# Design review of a minibinder against a cyclic nucleotide-binding domain-containing protein

The target was a cyclic nucleotide-binding domain-containing protein from Eubacteriales.

Target sequence: MGMVQKEFKKGEVIVKEGDSGKSFFFLLEGGASVYGGFGKNNQIKIADLEAGEFFGEMAILEAYPRSATVVAKGNTRVVEIPGNEMNSFFDENPDMILELMRHLASRIQVMTSDYAEAKALLRELRGAKNDNTKKSLFSKIKKHIDVYQTNKNKMIETTKSFDVKFDYFADNGADYTKSFRKGGIICNKGDESKCMYVLLSGEVGIYDNYKKPDEEKLASLEAISFFGEMGMFSEDPRTASAVAETDNTKVEMIDQNDIMDTYKTNPEKIEMVLRHMSYRLRRLTSDFLSACKEITENYNS

Starting binder sequence: MRRRRRLSSEQLEDRALYFFYKNKRRLRNSKDPKDREILESMQELLDFLFQHPEDIEFDVEEDGGSISVKFIN

Predicted complex (target, then binder):
């Protein structure tokens, strides 16, 4: 047993909203509740957590102000995992690599759905004044809107400049690459394959119903882009097709079945995937909260 | 020859992340102090992008074997 376990009694705070922590957690025994505005008049219960779940995962990269307070529901035991000790945790608990990735994918999926609903509400607010539609959509995201109102994040100064130099000699032997001509199918809607990809050169189109009457292009990707990570950990078949748009399209493939072996020989690649998923979740969360802010402003004007 | 691009936070993040982790082991093990500076600069960029998730555009200049990244208001 290499990692430090911590015990909490009913009502004890495990993670406090607003604190800058660099640790994420795994819930071993008991349970916890997640709150926005904990201890205040407008306190909101956001979620319940059970044994076997991760939380605080935004700390994988760096210190991140906690967006919510996590409170023990009863006698609760957790493992605290500092972000800089992630490899030590996985060395002792290699089966947890996939569990953390599945957890992140689940969080991203939920946030993607919530964000899509918020965008739909914004579109309705901009184009129509139907109060019934507003009430329905508003009630679905009210918890998140209330959390934004109670936590009002400080505006971050964005006038800084970086002078960062990259070494372009990055040919360290890419594993599992595949090249495509224009029109080549990287993966199809309905596929059961559990791979994610990095677009190394060329362009990729993401399509629903590719080459069918109701074809819709959902996104265009240029190198360098990560894609397909949600299909890698979803229980459902892929929901879209990825199609090469140029003859010089090349991807690196990362197969779910190879994750454990990859960790043993190239743990940096696993860290890369985890950080990408954390960045995706962080960005989606920010986008969603920004949409909630705009909804609030439009609904009250 | 210098090349100038406008990249969103997401585009820059994916690019920076891929290059960082593809080169991390080589840069960490290098005896050349320039390589340590590159590693630290890439880490600083990644930390900045994580701390600032809002949709920002960056001015990215390529010159020789390096990229300079600046935030554009």
């Amino acid at each position: 047993m290499g990692m430090v376990q911590k015990e909490f009694k009913k009502g004890e705070v495990i993670v406090k909203e607003g604190d800058s922590g660099k640790s994420f957690f795994f819930l071993l025994e008991g349970g916890a509740s997640v709150y926005g505005g904990f201890g205040k008049n407008n306190q909101i219960k956001i979620a319940d957590l059970e044994a076997g779940e991760f939380f605080g995962e935004m700390a994988i990269l760096e210190a991140y102000p906690r967006s919510a307070t996590v409170v023990a529901k009863g006698n609760t035991r957790v493992v605290e995992i500092p972000g800089n000790e992630m490899n030590s945790f996985f060395d002792e608990n290699p089966d947890m690599i996939l569990e953390l990735m599945r957890h992140l994918a689940s969080r991203i999926q939920v946030m993607t759905s919530d964000y899509a609903e918020a965008k739909a509400l914004l579109r309705e607010l901009r184009g129509a004044k139907n109060d019934n539609t507003k009430k329905s959509l508003f009630s679905k995201i009210k918890k998140h809107i209330d959390v934004y109102q109670t936590n009002k994040n400080k505006m971050i100064e964005t006038t800084k400049s970086f002078d960062v130099k990259f070494d372009y000699f990055a040919d360290n032997g890419a594993d599992y690459t595949k090249s495509f001509r224009k029109g080549g199918i990287i993966c199809n809607k309905g596929d059961e394959s559990k791979c994610m990809y990095v677009l190394l050169s060329g362009e990729v189109g993401i399509y629903d119903n590719y080459k069918k009457p109701d074809e819709e292009k959902l996104a265009s990707l240029e190198a360098i882009s990560f894609f397909g990570e949600m299909g890698m950990f979803s229980e459902d078949p892929r929901t879209a097709s990825a199609v090469a748009e140029t003859d010089n399209t090349k991807v690196e493939m990362i197969d779910q079945n190879d994750i454990m072996d990859t960790y043993k020989t190239n743990p940096e690649k696993i860290e890369m995937v985890l950080r990408h998923m954390s960045y995706r979740l962080r960005r989606l969360t920010s986008d969603f909260l920004s949409a909630c802010k705009e909804i609030t402003e439009n609904y009250n004007s | 020859m210098r090349r100038r691009r406008r990249l969103s936070s997401e585009q820059l993040e994916d690019r920076a992340l891929y290059f960082f982790y593809k080169n991390k082991r080589r840069l960490r093990n290098s005896k050349d102090p320039k390589d340590r500076e590159i590693l630290e600069s890439m880490q600083e960029l990644l930390d900045f992008l994580f701390q600032h998730p809002e949709d920002i555009e960056f001015d990215v200049e390529e010159d020789g074997g390096s990229i300079s990244v600046k935030f554009i208001n």

All structures and binding outcomes described here were predicted by computation rather than measured.

## The binder's helices on the target's helical face

E10V+R25V+L49Y+Q51M was likely a wash, and the starting design remained the running best. The binder's new Tyr49 settled against target Tyr279, and its Met51 reached target Ala63 and Tyr64. The two valines, however, gave up salt bridges to target Arg280 and Glu268, and the binder shifted position. Added packing may have offset the lost charge pairs.

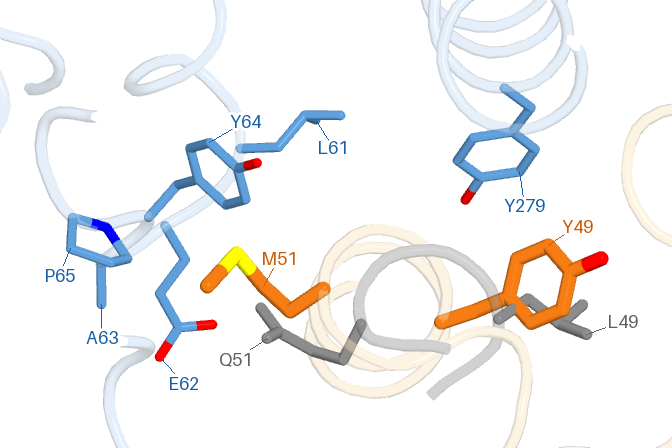
Q51M and L49Y near target Ala63, Tyr64 and Tyr279, with old side chains gray, new ones orange and target residues blue. Dashes in these pictures mark polar contacts in a single prediction; only those that persist from model to model count as bonds in the text.

The sequence containing E10K+A16G+L17Y+P53E was predicted to bind far more loosely. Binder Leu17 had nestled among target Phe226, Met272, Arg275 and His276. Tyrosine left the first two and met target Tyr279, perhaps because its ring was too bulky for that space. Binder Lys10 lost the salt bridge to target Arg280 and Gly16 lost target Phe166, while Glu53 traded proline's packing for a salt bridge to target Lys152.

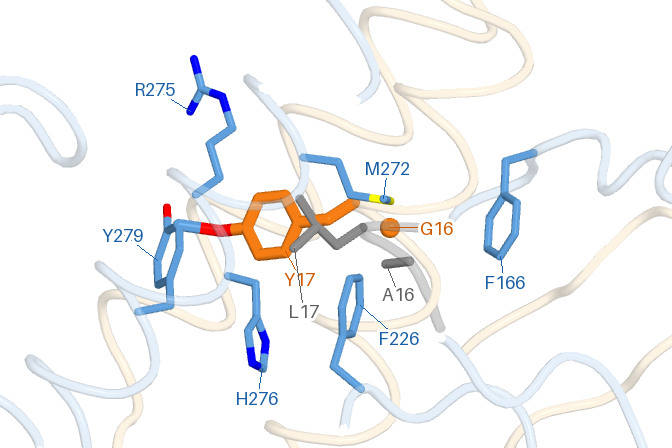
L17Y and A16G beside target Phe166, Phe226, Met272 and Tyr279.

E10A+D14I+L46M+F50V, when placed in the running best, shifted predicted binding unfavorably. The ring of binder Phe50 had covered a broad patch, and valine no longer reached target Met58, Leu61 or Tyr279. Binder Met46 also let go of target Tyr279, and Ala10 could not pair with target Arg280. Binder Ile14 added packing but sacrificed a hydrogen bond to the backbone of target Phe226.

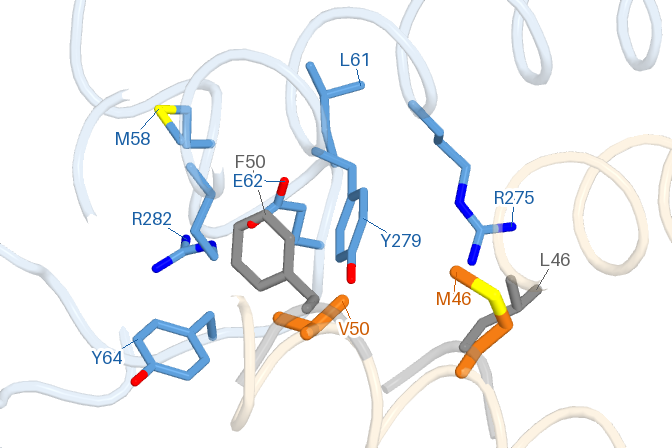
F50V and L46M with target Met58, Leu61, Tyr279 and Arg282.

E13L+Y21N+P53Q+F71A was likely a setback. Binder Tyr21 had lain along a target helix, hydrogen bonding to its Glu271 and Arg275, whereas the shorter asparagine touched only its Glu268 and Met272. Binder Ala71 nearly lost target Thr158, and Leu13 gave up a salt bridge to target Arg283. New hydrogen bonds from binder Gln53 apparently did not compensate.

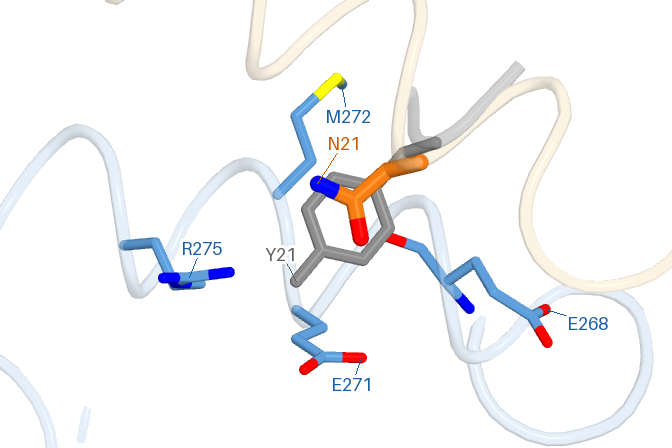
Y21N against target Glu268, Glu271, Met272 and Arg275.

## Binder helix 2 and the surroundings of target Tyr279

The variant containing S9E+I38D+L49V+K70L was modelled as binding more loosely. Binder Ile38 had rested against target Lys165, and aspartate made no lasting contact despite its complementary charge. This suggested that the lysine's hydrocarbon stem was the useful surface, although the replacement was never isolated. The other three positions had only grazed the target.

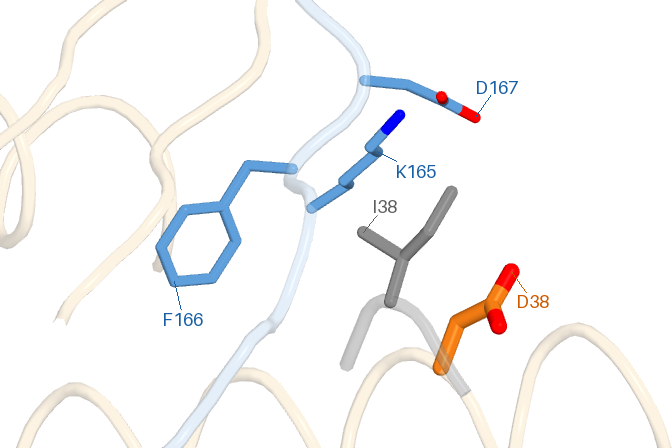
I38D near target Lys165, Phe166 and Asp167.

F50Y, placed in the running best, left predicted binding about where it was and was not kept. Tyrosine preserved the packing against target Met58, Leu61, Tyr64, Tyr279 and Arg282, as well as the hydrogen bond from its own backbone to that arginine. The aromatic ring seemed to do the work, with no evident benefit from the hydroxyl.

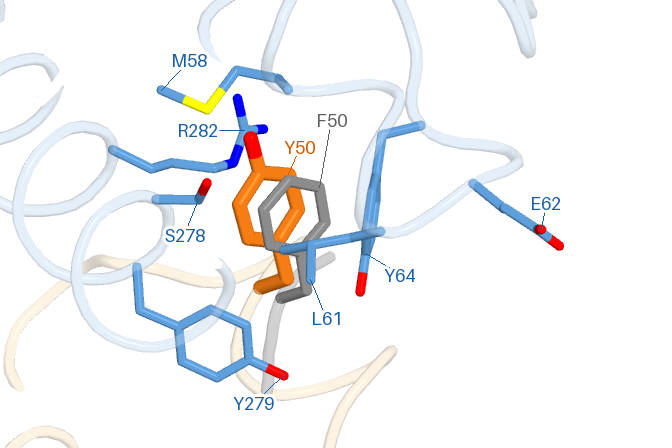
F50Y among target Met58, Leu61, Tyr64, Tyr279 and Arg282.

E13Y was likely an improvement and became the running best. Binder Glu13 had leaned on target Tyr279 and formed a salt bridge with target Arg283. Tyrosine kept only the first contact, so an aromatic neighbor for the target's ring may have been worth more than the charge pair. Nearby adjustments could also have contributed: binder Asp47 gained a salt bridge to target Arg275, and the binder's backbone at Gln51 and Glu54 hydrogen bonded to target Arg282 and Arg283. Binder Leu46, meanwhile, left target Tyr279.

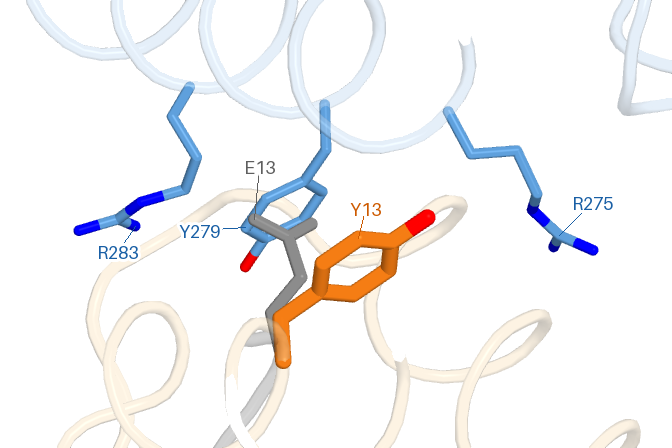
E13Y beside target Arg275, Tyr279 and Arg283.

## Binder strand 3 and the length of helix 1

The sequence containing Y13H+L46Y+E54D+I67K was predicted to bind more loosely than the running best, which now carried E13Y. Binder Ile67 had paired its backbone with target Phe166 and packed against both that residue and target Tyr168. Lysine retained only the packing on Phe166, plausibly loosening the strand pairing. Binder Asp54 also lost the hydrogen bonds to target Thr158, although His13 stayed on target Tyr279 and Tyr46 gained a hydrogen bond to target Glu62.

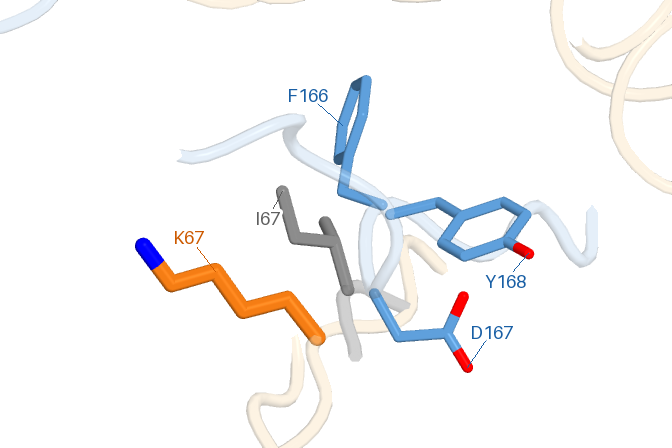
I67K alongside target Phe166, Asp167 and Tyr168.

I67M alone left computed binding essentially where it was, and the running best stood. Methionine reproduced isoleucine's backbone pairing and its contacts with target Phe166 and Tyr168. Those rings appeared to accept either hydrophobic side chain.

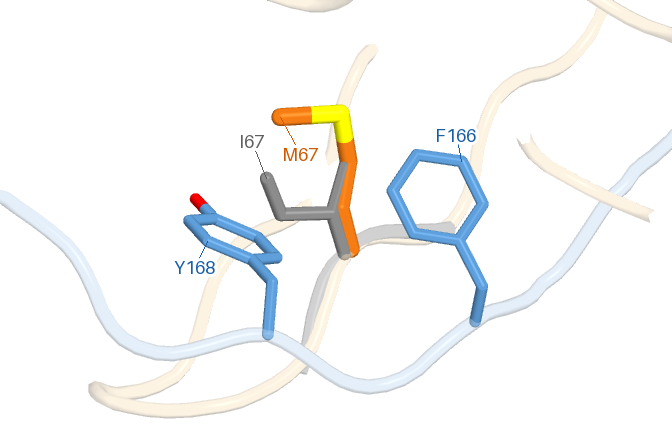
I67M alongside target Phe166 and Tyr168.

R15I+Y18K+E54Q+I56H was a probable setback. Binder Tyr18 had covered target Val198, Leu200, Ile224 and Phe226 while hydrogen bonding to target Glu252. Lysine formed a salt bridge with that glutamate but left most of the hydrophobic patch, which may have been a poor exchange. Binder Ile15 lost arginine's hydrogen bond to the backbone of target Ala223 and moved onto target Phe166 and Tyr168. Both loop replacements released target Thr158.

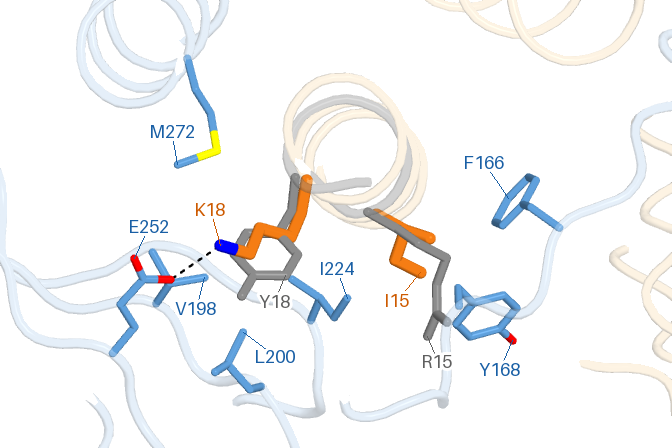
Y18K and R15I with target Phe166, Tyr168, Val198, Leu200, Ile224 and Glu252.

The variant containing K22L+M42L+L46Y+H52K was expected to bind more loosely. Binder Leu22 lost lysine's salt bridge to target Glu252 and found no other partner. Binder Leu42 still met target Phe166, but Tyr46 made no stable contact. The unchanged binder Asp14 and Tyr18 also lost interactions with target Phe226, so the cost may have been spread along helix 1.

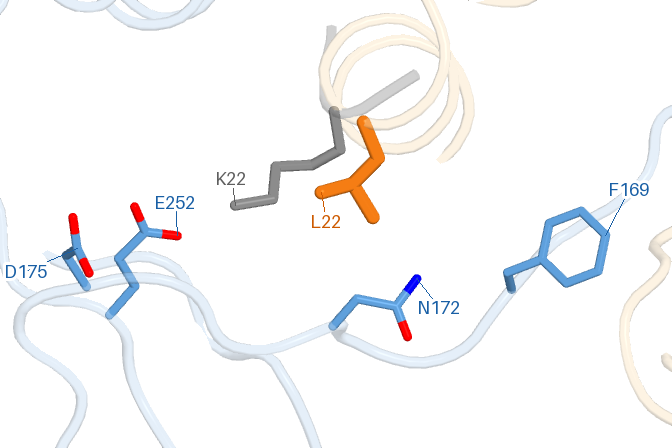
K22L near target Phe169, Asn172, Asp175 and Glu252.

L17F+F20D+G65M+V69H, placed in the running best, shifted predicted binding sharply for the worse. Like tyrosine earlier, phenylalanine at binder position 17 lost target Phe226 and Met272, again suggesting that leucine fitted better than a ring. Binder Met65 and His69 also lost backbone hydrogen bonds to target Tyr168 and Val164, and Asp20 had no lasting partner. The effects on helix and strand could not be separated.

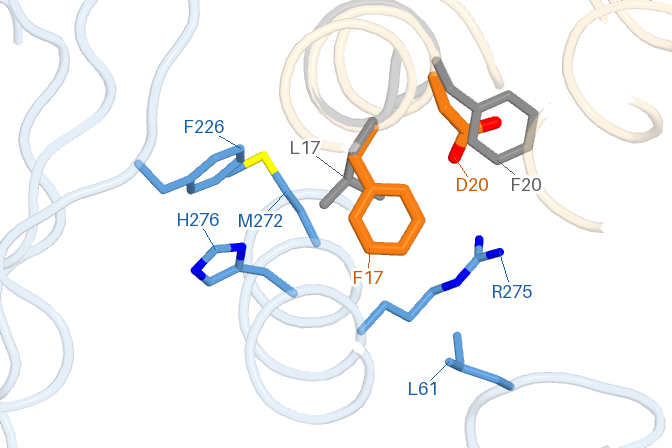
L17F and F20D near target Phe226, Met272, Arg275 and His276.

## The binder's loops, strand edge and helix flanks

N23P+F50L+E54Q+S66G was likely a setback. Binder Leu50 touched target Leu61 and Tyr279 but no longer packed against target Met58, Ser278 or Arg282. Binder Gln54 again lost the hydrogen bonds to target Thr158. Binder Pro23 kept contact with target Phe169, though proline may have strained helix 1.

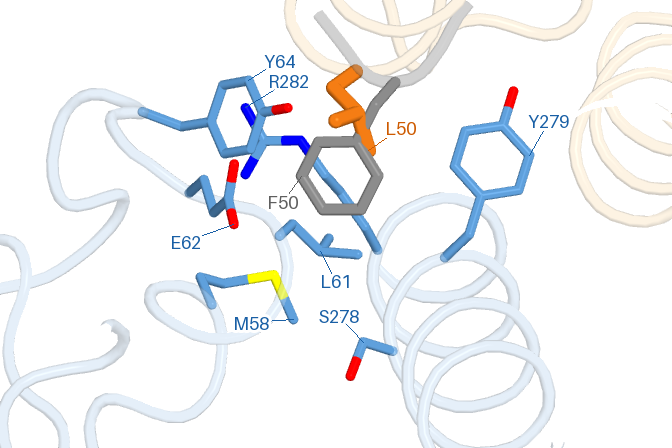
F50L among target Met58, Leu61, Ser278, Tyr279 and Arg282.

The sequence containing Y13Q+E44D+I67N+V69T was predicted to bind much more loosely. Binder Gln13 lost target Tyr279, and Asp44 lost target Phe162. The binder sat differently, with its Asn67 and Thr69 no longer paired to target Phe166 and Val164 and instead meeting target Phe162 and Arg283. Polar replacements may have undone the aromatic contact and the strand pairing together.

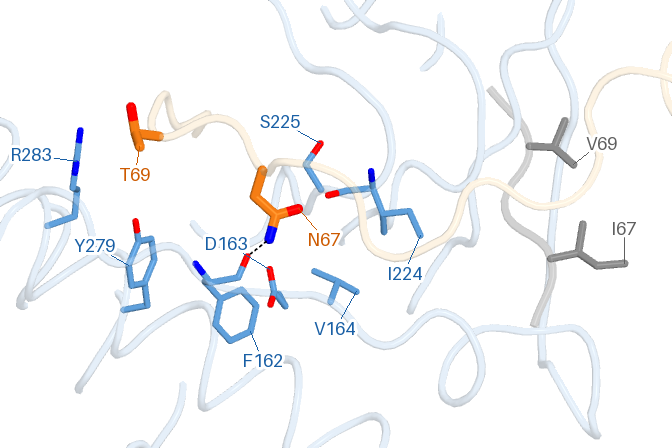
I67N and V69T near target Phe162, Val164 and Arg283, with the old binder laid onto the new pose.

D14S+K22R+M42A+F71L, placed in the running best, left predicted binding roughly unchanged and was not carried forward. Binder Ser14 still touched target Phe226 but lacked the hydrogen bond, and Arg22 traded the salt bridge with target Glu252 for contact with target Ala174. Binder Ala42 and Leu71 only brushed the target. The contacts did not explain why these losses were tolerated.

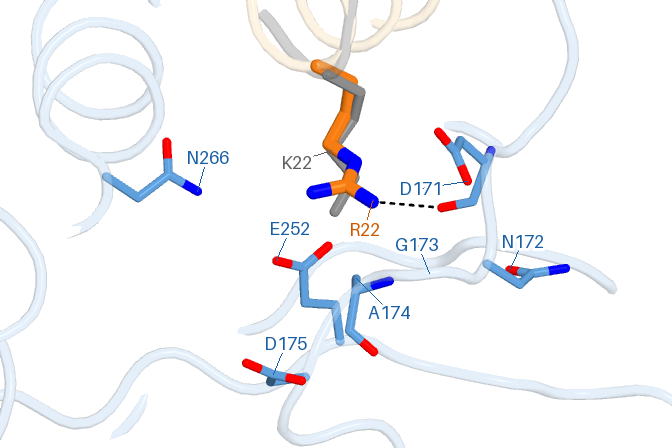
K22R near target Asn172, Ala174 and Glu252.

S41I+I56L+G65E+I67M was likely an improvement and became the running best. Binder Ile41 packed against target Val164 and Phe166, where serine had made only glancing contact. Binder Glu65 kept its backbone pairing with target Tyr168 and added a side chain against target Phe169. Binder Leu56 and Met67 preserved existing contacts. Since I67M alone had been neutral, the extra coverage from positions 41 and 65 was a plausible cause, though neither was isolated.

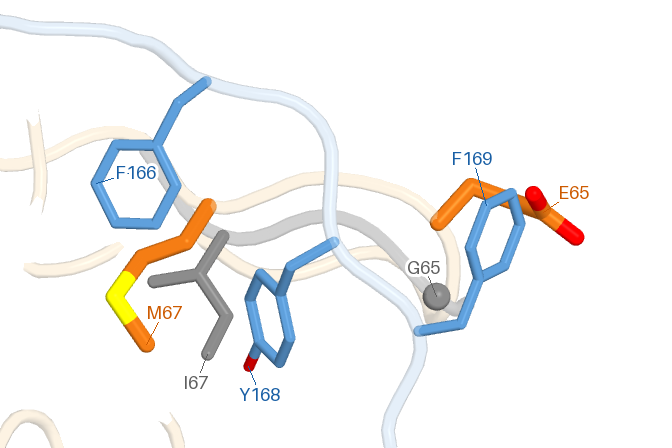
I67M and G65E alongside target Phe166, Tyr168 and Phe169.

## The interface as a whole

The best design overall carried E13Y+S41I+I56L+G65E+I67M. It was predicted to bind better than the start, and its interface was modelled with confidence.

Final binder sequence: MRRRRRLSSEQLYDRALYFFYKNKRRLRNSKDPKDREILEIMQELLDFLFQHPEDLEFDVEEDGESMSVKFIN

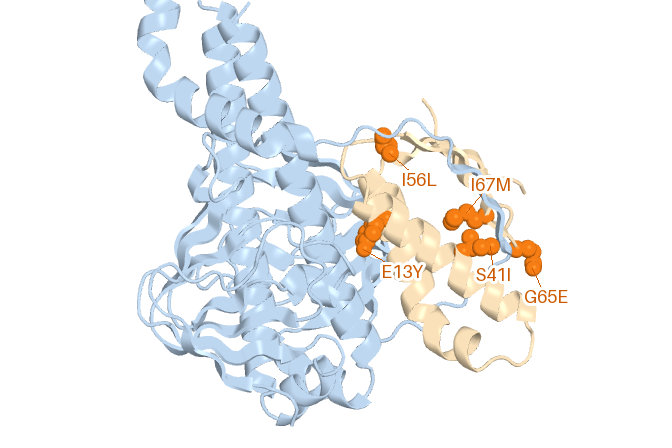
The final complex, with the target pale blue, the binder pale orange and side chains that differ from the start as orange spheres.

On binder helix 1, the predictions favored tyrosine at 13 against target Tyr279, the only gain traced to a single replacement. Combined variants also pointed to leucine at 17 against target Phe226 and Met272, tyrosine at 18 over target Val198 and Leu200, and tyrosine at 21 beside target Glu271 and Arg275. On binder helix 2, position 50 appeared to want an aromatic ring, either phenylalanine or tyrosine.

Along target Phe162 to Phe169, the predictions favored intact backbone pairing with binder positions 65, 67 and 69, supported by isoleucine or methionine at 67 and valine at 69. Binder Ile41 and Glu65 belonged to a favorable combination, and binder Glu54 held target Thr158 where aspartate and glutamine did not.

The replacements to avoid, all inferred from variants with several changes, were rings at binder position 17, lysine at 18, asparagine at 21, aliphatic side chains at 50, and polar or charged ones at 38, 67 and 69. Several salt bridges were lost without a net predicted penalty, so the predictions seemed to favor well-fitted hydrophobic packing and strand pairing over any single charge pair.